Mutating a minibinder against a Novosphingobium VOC family protein

The target is a VOC family protein from Novosphingobium.

Target sequence: MTIDPGLIFHTGIAVADMAQAQDFYARSLGVEWAPVHRYRPLPLWIAGQGWCDVEIDAVYSRHGPHRLELIKGPKGSFYDPALMRSVSHTGIWATNVGDEVERLTGIGWRVMAAKGSPQERYGNMAYVTDPAGGMVLELVGRELQPMLEAWFAET

Starting binder: MTKKEELREQRKIIISPLEEAAQKIFLELKREHREKNGPDANEEPVYRIRNKLENLMIKIHIELIELEK

Predicted complex (target, then binder):
């Protein structure tokens, strides 16, 4: 087991409107935002559906140690906040995403989506859910950490 | 502009064309796969190639970040 609570680094929030959400959280929580990154598309393997191309905007808060993330996707997509199960989530660093997905599913977690198929051992990121508590956890490969930290520091 | 800021801008100049090329490759492979095999064909091989391209891009990006230090 290579994850622990100290590796939790962000809270992700699925939103319907990026500009409104950025303004709302800036006013309510004092958040300053790094630049928005756009994915056209973000290919996402979704449990029960397979590969889907999703167009998203994403942004992280600029200051840490804990970050907020906003994700806006199309209505009806995986990231639509109006779906019965929102994908707002807790993000955690994982040394090996595939190993942690296998361990967590062995104790009752379910895969929601990932950046790689199960045959690819989920790639460098996976969303998993706790069926008892409804928690959504995003396992993020630690190899991505330098790139995300560069994003947080963008001006 | 500081020297550190200049290096960050140079990294973006290198990475942006590579990202554009990787996206073009992915979309063309997907289009060709659908044209040859139909819209309902298994697309796993196309996404496997896309994922290899993304992993390479990530490695290059991280190496460029390391050069800034």

All structures here are predicted, and every binding outcome is computed from those models rather than measured.

The first variant combines p.Arg11Trp, p.Gln23Lys, p.Glu44Ile and p.Ile65Ser. In the binder's first helix, Arg11 grazes target Ala150 and Gln23 hydrogen-bonds to the Arg40 backbone. In its second, Glu44 hydrogen-bonds to target Trp51 and Ser117, and Ile65 packs against Pro146, Met147 and Ala150. Predicted affinity falls sharply, and no reliable pose emerges. Lost hydrogen bonds and lost packing could both contribute.

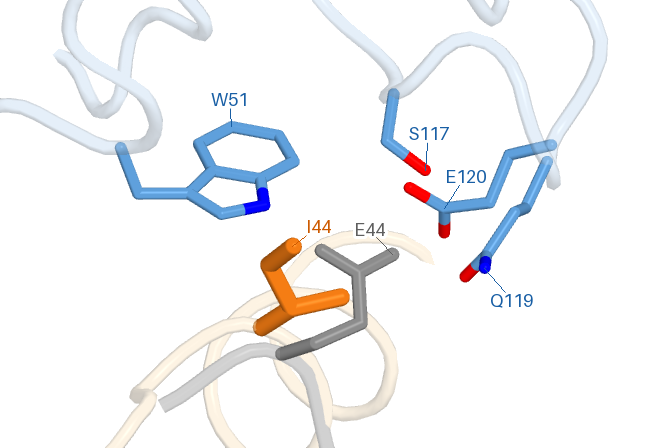
The p.Glu44Ile mutation overlaid on the earlier pose, with the old side chain gray, the new one orange, and target Trp51, Ser117 and Glu120 blue. In every panel, a dashed line is a polar contact in that particular model; the text follows the consensus of the predictions, so the two can differ.

Next come p.Arg11Gln, p.Arg48Glu, p.Glu54Met and p.Ile58Phe. Arg11 and Arg48 only brush target Ala150 and Glu120 respectively, Glu54 forms a salt bridge with Lys115, and Ile58 rests on Leu144 and Met147. Computed binding goes far down, leaving the pose uncertain. Methionine cannot keep the salt bridge, and phenylalanine may crowd the target helix.

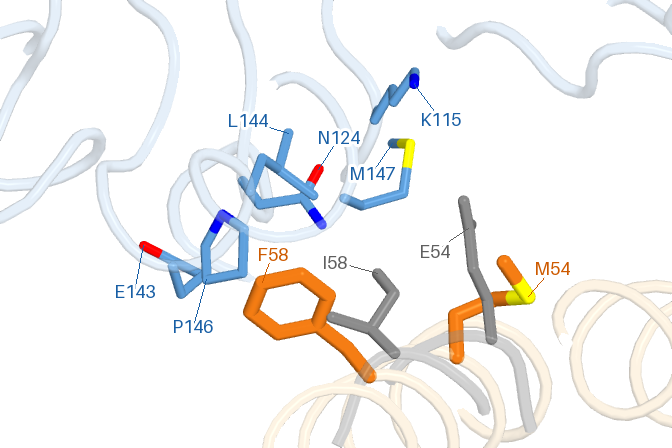
Mutations p.Ile58Phe and p.Glu54Met with target Lys115, Leu144 and Met147.

On its own, p.Arg11Tyr replaces the arginine that skims target Ala150. Predicted affinity decreases. The tyrosine finds no lasting partner, and so small a contact change hardly explains the result.

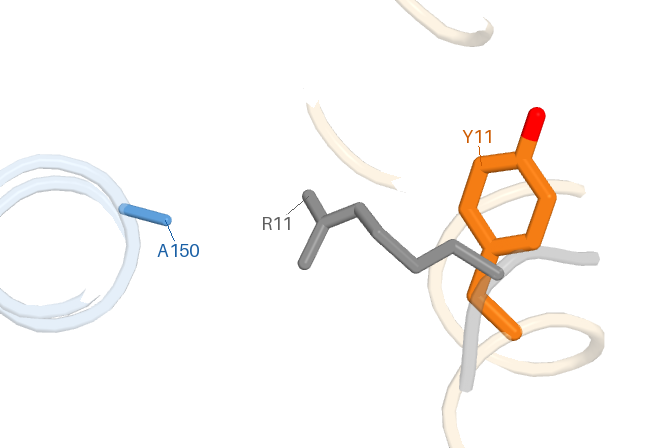
Mutation p.Arg11Tyr with target Ala150.

The following variant carries p.Arg50Lys, p.Asn55Val, p.Ile62Met and p.Ile65Leu. Arg50 lies on target Pro43, Asn55 grazes Asn124, and both isoleucines cover Pro146 and Met147, with Ile65 also reaching Ala150. The result is a large decrease in predicted affinity. Lys50 adds contact with target Trp51, but Val55 has no steady partner, and Met62 and Leu65 both leave Met147. Isoleucine's branched shape may matter here, though no mutation is isolated.

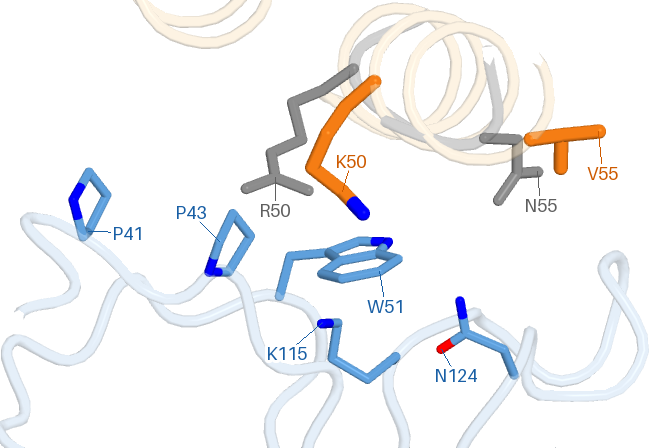
Mutations p.Arg50Lys and p.Asn55Val with target Pro43, Trp51 and Asn124.

Near the binder's N-terminus, p.Arg8Glu reverses the charge of a residue with no steady target contact. Predicted affinity rises, making this the new baseline. Glu8 hydrogen-bonds to the side chain and backbone of target Thr155. Binder Lys4 and Glu5 also settle against Thr155, and Lys4 bonds to the Ala153 backbone, although binder Phe26 leaves Pro43. The carboxylate, a good hydrogen-bond acceptor, seems to secure the target's tail.

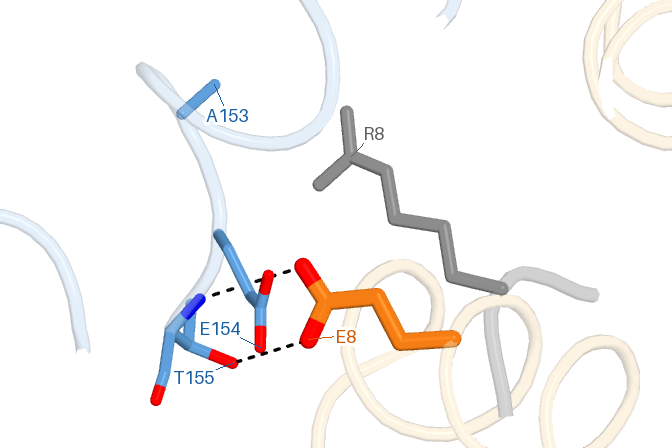
Mutation p.Arg8Glu with target Ala153, Glu154 and Thr155.

With p.Ile62Gln, a polar side chain replaces one resting on target Pro146. Computed binding goes down steeply. Gln62 only brushes Glu143, and binder Lys4 and Glu5 lose their hold on the tail, despite some new packing elsewhere. An amide probably suits this nonpolar patch poorly.

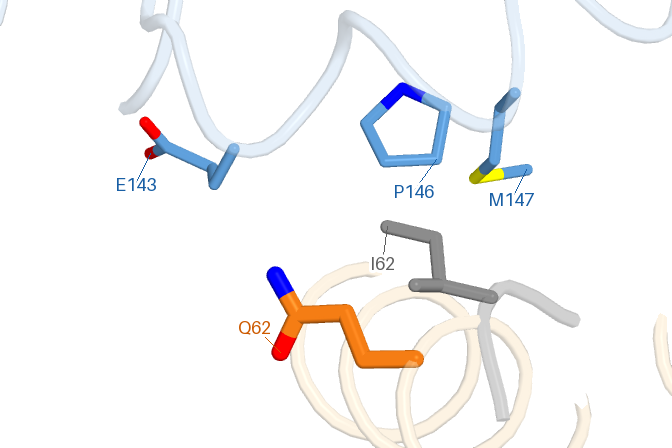
Mutation p.Ile62Gln with target Glu143, Pro146 and Met147.

Another variant brings together p.Phe26Tyr, p.Glu44Leu, p.Arg48Leu and p.Glu66Pro. Glu44 bonds to target Trp51 and Ser117, while the others make glancing contacts: Phe26 with Pro41 and Asp53, Arg48 with Glu120, and Glu66 with Pro146. Predicted affinity falls a long way, with no dependable pose. Leucine cannot make those hydrogen bonds, and proline may disrupt the helix end.

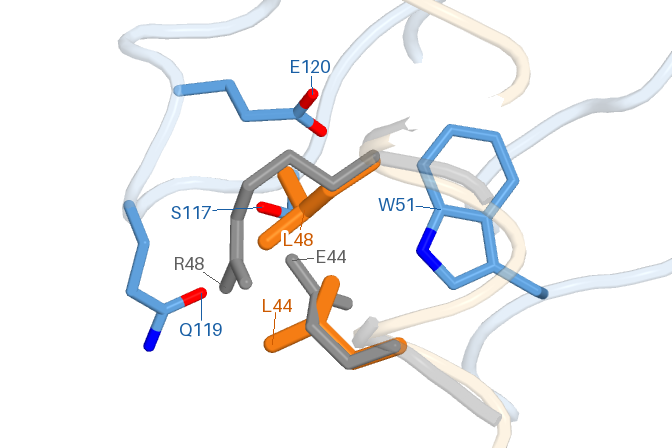
Mutations p.Glu44Leu and p.Arg48Leu overlaid on the earlier pose, with target Trp51, Ser117 and Glu120.

Side chains shrink in p.Phe26Val, p.Glu44Asp, p.Arg50Ser and p.Asn51Ser. In the baseline, Phe26 skims target Pro41 and Asp53, Glu44 bonds to Trp51 and Ser117, Arg50 covers Pro43, and Asn51 bonds to Glu120 and the Lys115 backbone. Predicted affinity decreases greatly, and the binder cannot be placed reliably. The shorter residues may fail to reach their partners.

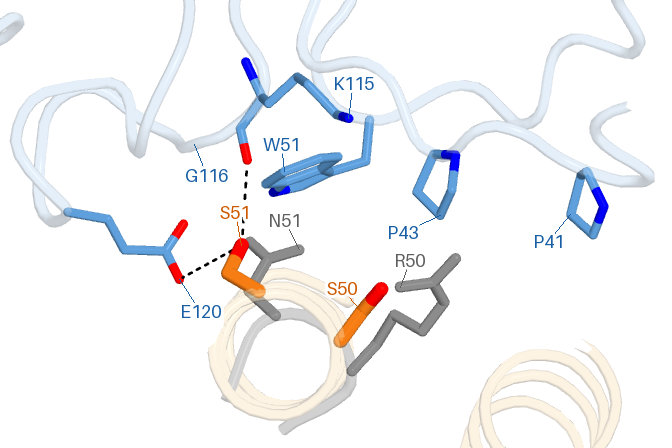
Mutations p.Asn51Ser and p.Arg50Ser with target Pro43, Lys115 and Glu120.

The single mutation p.Lys4Leu changes a residue that bonds to the target's Ala153 backbone and packs against Ala153 and Thr155. Computed binding goes down. Leu4 makes only faint contact with them, and the salt bridge from binder Lys12 to target Glu154 disappears. The tail apparently prefers a long side chain that can donate a hydrogen bond.

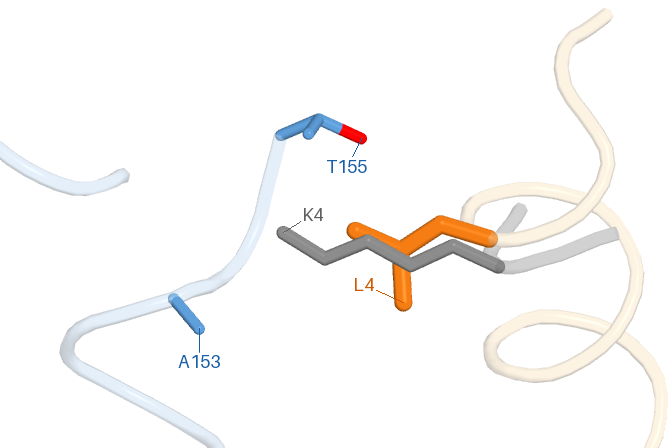
Mutation p.Lys4Leu with target Ala153 and Thr155.

Then come p.Glu5Pro, p.Gln23Val, p.Phe26Tyr and p.Arg48Tyr. Glu5 rests on target Thr155, Gln23 bonds to the Arg40 backbone, Phe26 grazes Pro41 and Asp53, and Arg48 grazes Glu120. Predicted affinity falls heavily, without a trustworthy pose. Proline and valine are both poor helix formers, which may unsettle the first helix.

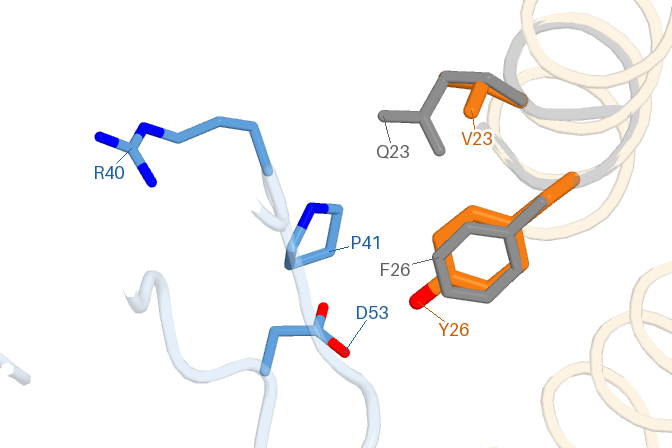
Mutations p.Gln23Val and p.Phe26Tyr overlaid on the earlier pose, with target Arg40, Pro41 and Asp53.

Charged residues turn neutral in p.Lys4Asn, p.Lys30Phe, p.Glu44Gln and p.Glu54Asn. Lys4 holds target Ala153 and Thr155, Glu44 bonds to Trp51 and Ser117, and Lys30 and Glu54 pair with Asp53 and Lys115 respectively. Down goes computed binding, by a wide margin, and the pose is unresolved. Removing these salt bridges is a plausible cause.

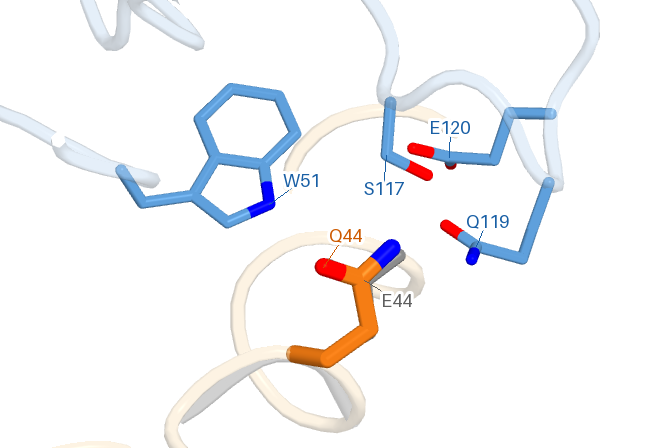
Mutation p.Glu44Gln overlaid on the earlier pose, with target Trp51, Ser117 and Glu120.

In p.Glu8Pro, the glutamate bonded to target Thr155 becomes proline. Predicted affinity decreases. Pro8 has no stable contact, and binder Lys4 and Glu5 let go of the tail. Since arginine also fails to engage here, the missing carboxylate is a likely reason, perhaps alongside helix distortion.

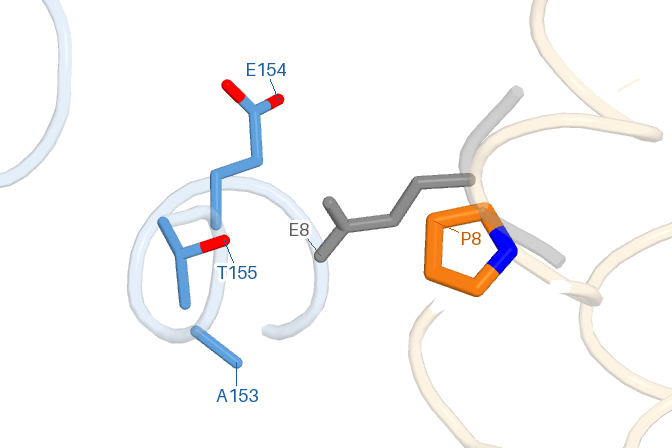
Mutation p.Glu8Pro with target Ala153, Glu154 and Thr155.

The next set is p.Lys3Arg, p.Gln23Asp, p.Phe26His and p.His61Asn. Lys3 has no steady partner, Gln23 bonds to the target's Arg40 backbone, Phe26 brushes Pro41 and Asp53, and His61 lies on Met147. Predicted affinity increases, and the baseline takes on all four mutations. Asp23 packs against target Arg40 and Pro41, while His26 packs against Pro41 and Asp53 and hydrogen-bonds to the latter. Arg3 stays free, Asn61 keeps Met147, and binder Ile62 slips off Pro146. Histidine offers both a ring and a donor, which may help, but the credit belongs to the set.

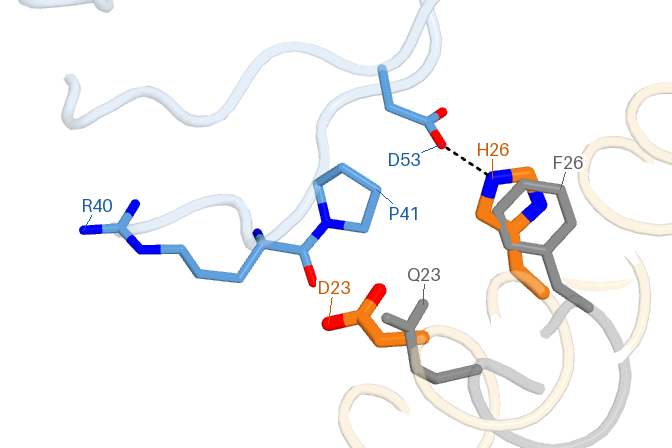
Mutations p.Phe26His and p.Gln23Asp with target Arg40, Pro41 and Asp53.

On this baseline come p.His26Asn, p.Glu44Trp, p.Asn51Leu and p.Asn61Leu. His26 engages target Pro41 and Asp53, Glu44 bonds to Trp51 and Ser117, Asn51 bonds to Glu120, and Asn61 touches Met147. There is a steep fall in predicted affinity, and no convincing pose. Largely nonpolar residues at binder positions 44 and 51 probably break up the hydrogen bonding.

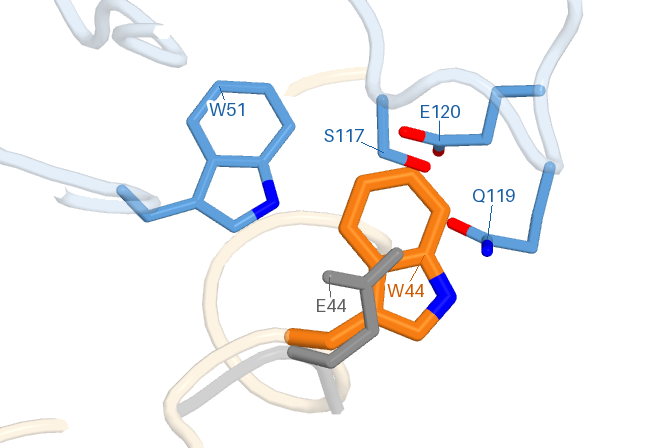
Mutation p.Glu44Trp overlaid on the earlier pose, with target Trp51, Ser117 and Glu120.

A further variant has p.Glu8Ala, p.His26Ala, p.Lys30Arg and p.Glu44Asp. Glu8 bonds to target Thr155, His26 and Lys30 both engage Asp53, and Glu44 bonds to Trp51 and Ser117. Computed binding goes down drastically, with the binder's placement uncertain. The alanines remove hydrogen-bonding groups, and aspartate may be too short despite keeping the charge.

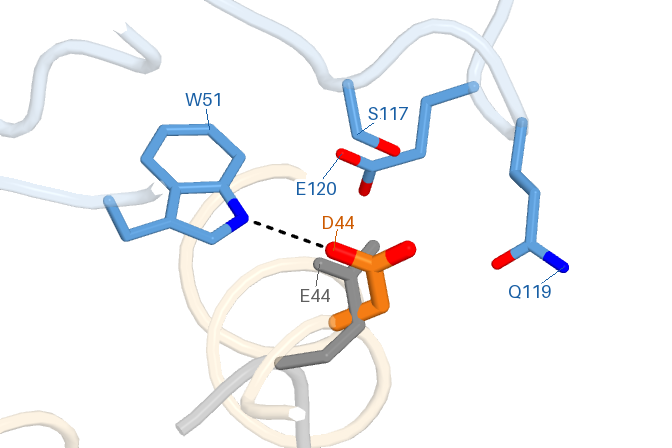
Mutation p.Glu44Asp with target Trp51, Ser117 and Glu120.

Alone, p.Arg50Tyr replaces the arginine lying on target Pro43. Predicted affinity falls sharply, and no credible pose remains. A rigid ring may not fit where a flexible chain does, though that modest original contact does not explain the size of the effect.

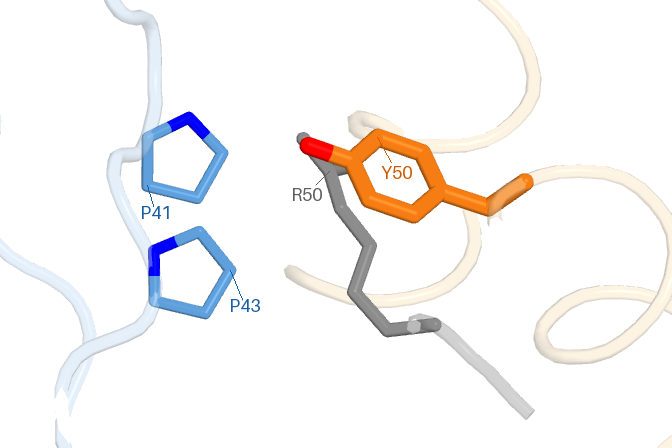
Mutation p.Arg50Tyr overlaid on the earlier pose, with target Pro41 and Pro43.

With p.Arg48Val, the residue replaced only grazes target Glu120. Predicted affinity is essentially unchanged, so the baseline keeps arginine. Val48 grazes the same residue, suggesting that the positive charge contributes little.

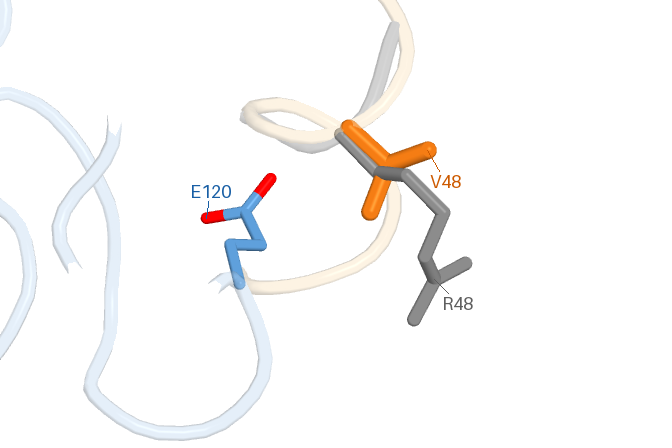
Mutation p.Arg48Val with target Glu120.

The mutation p.Leu27Phe enlarges a residue that skims target Asp53. Computed binding holds about level, and leucine stays. Phe27 packs on target Pro41 and binder Glu8 packs on Thr155, but His26 loses Pro41 and Asp23 loses Arg40. The gains and losses seem to cancel.

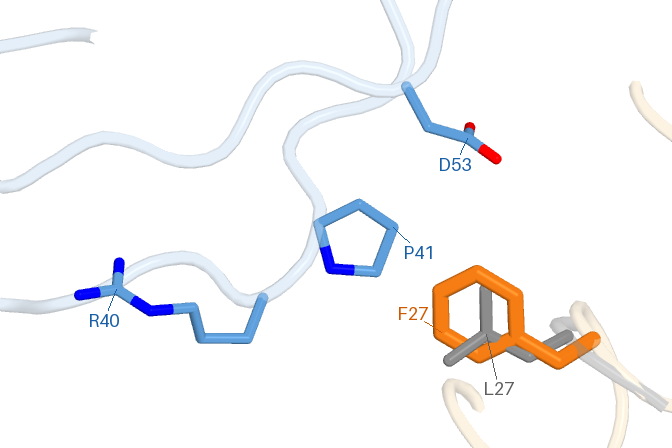
Mutation p.Leu27Phe with target Arg40, Pro41 and Asp53.

The best design overall carries p.Lys3Arg, p.Arg8Glu, p.Gln23Asp, p.Phe26His and p.His61Asn. Its predicted affinity is far above that of the starting binder, and its interface is modelled with confidence.

Final binder: MTRKEELEEQRKIIISPLEEAADKIHLELKREHREKNGPDANEEPVYRIRNKLENLMIKINIELIELEK

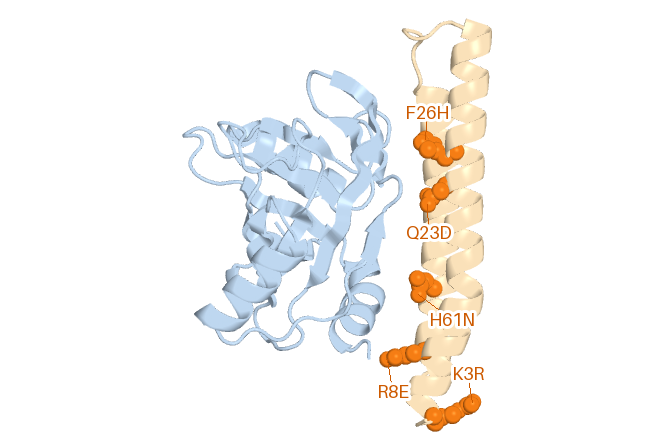
The final complex, with the target pale blue, the binder pale orange, and side chains that differ from the start as orange spheres.

At the target's tail, the predictions favor hydrogen-bonding partners: binder Glu8 for Thr155 and Lys4 for the Ala153 backbone, each supported by single mutations. Around target Arg40, Pro41, Pro43 and Asp53, they favor the binder's combination of Asp23, His26, a positive Lys30, a flexible Arg50 and the never-mutated Tyr47, which packs on Pro43 and Trp51 and bonds to Asp53.

The favored design also keeps polar Glu44 for target Trp51 and Ser117, Asn51 for Glu120, and Glu54 for Lys115. Despite Glu44's proximity to the like-charged Glu120, every variant replacing it loses a reliable pose, although it is never changed alone. The target helix around Met147 appears to want nonpolar packing from binder Ile58, Ile62 and Ile65, with Asn61 alongside.

The predictions argue against binder glutamine at 62, tyrosine at 11 or 50, leucine at 4, proline at 8, and stripping several polar contacts at once. Valine at 48 and phenylalanine at 27 are tolerated, with no clear predicted gain.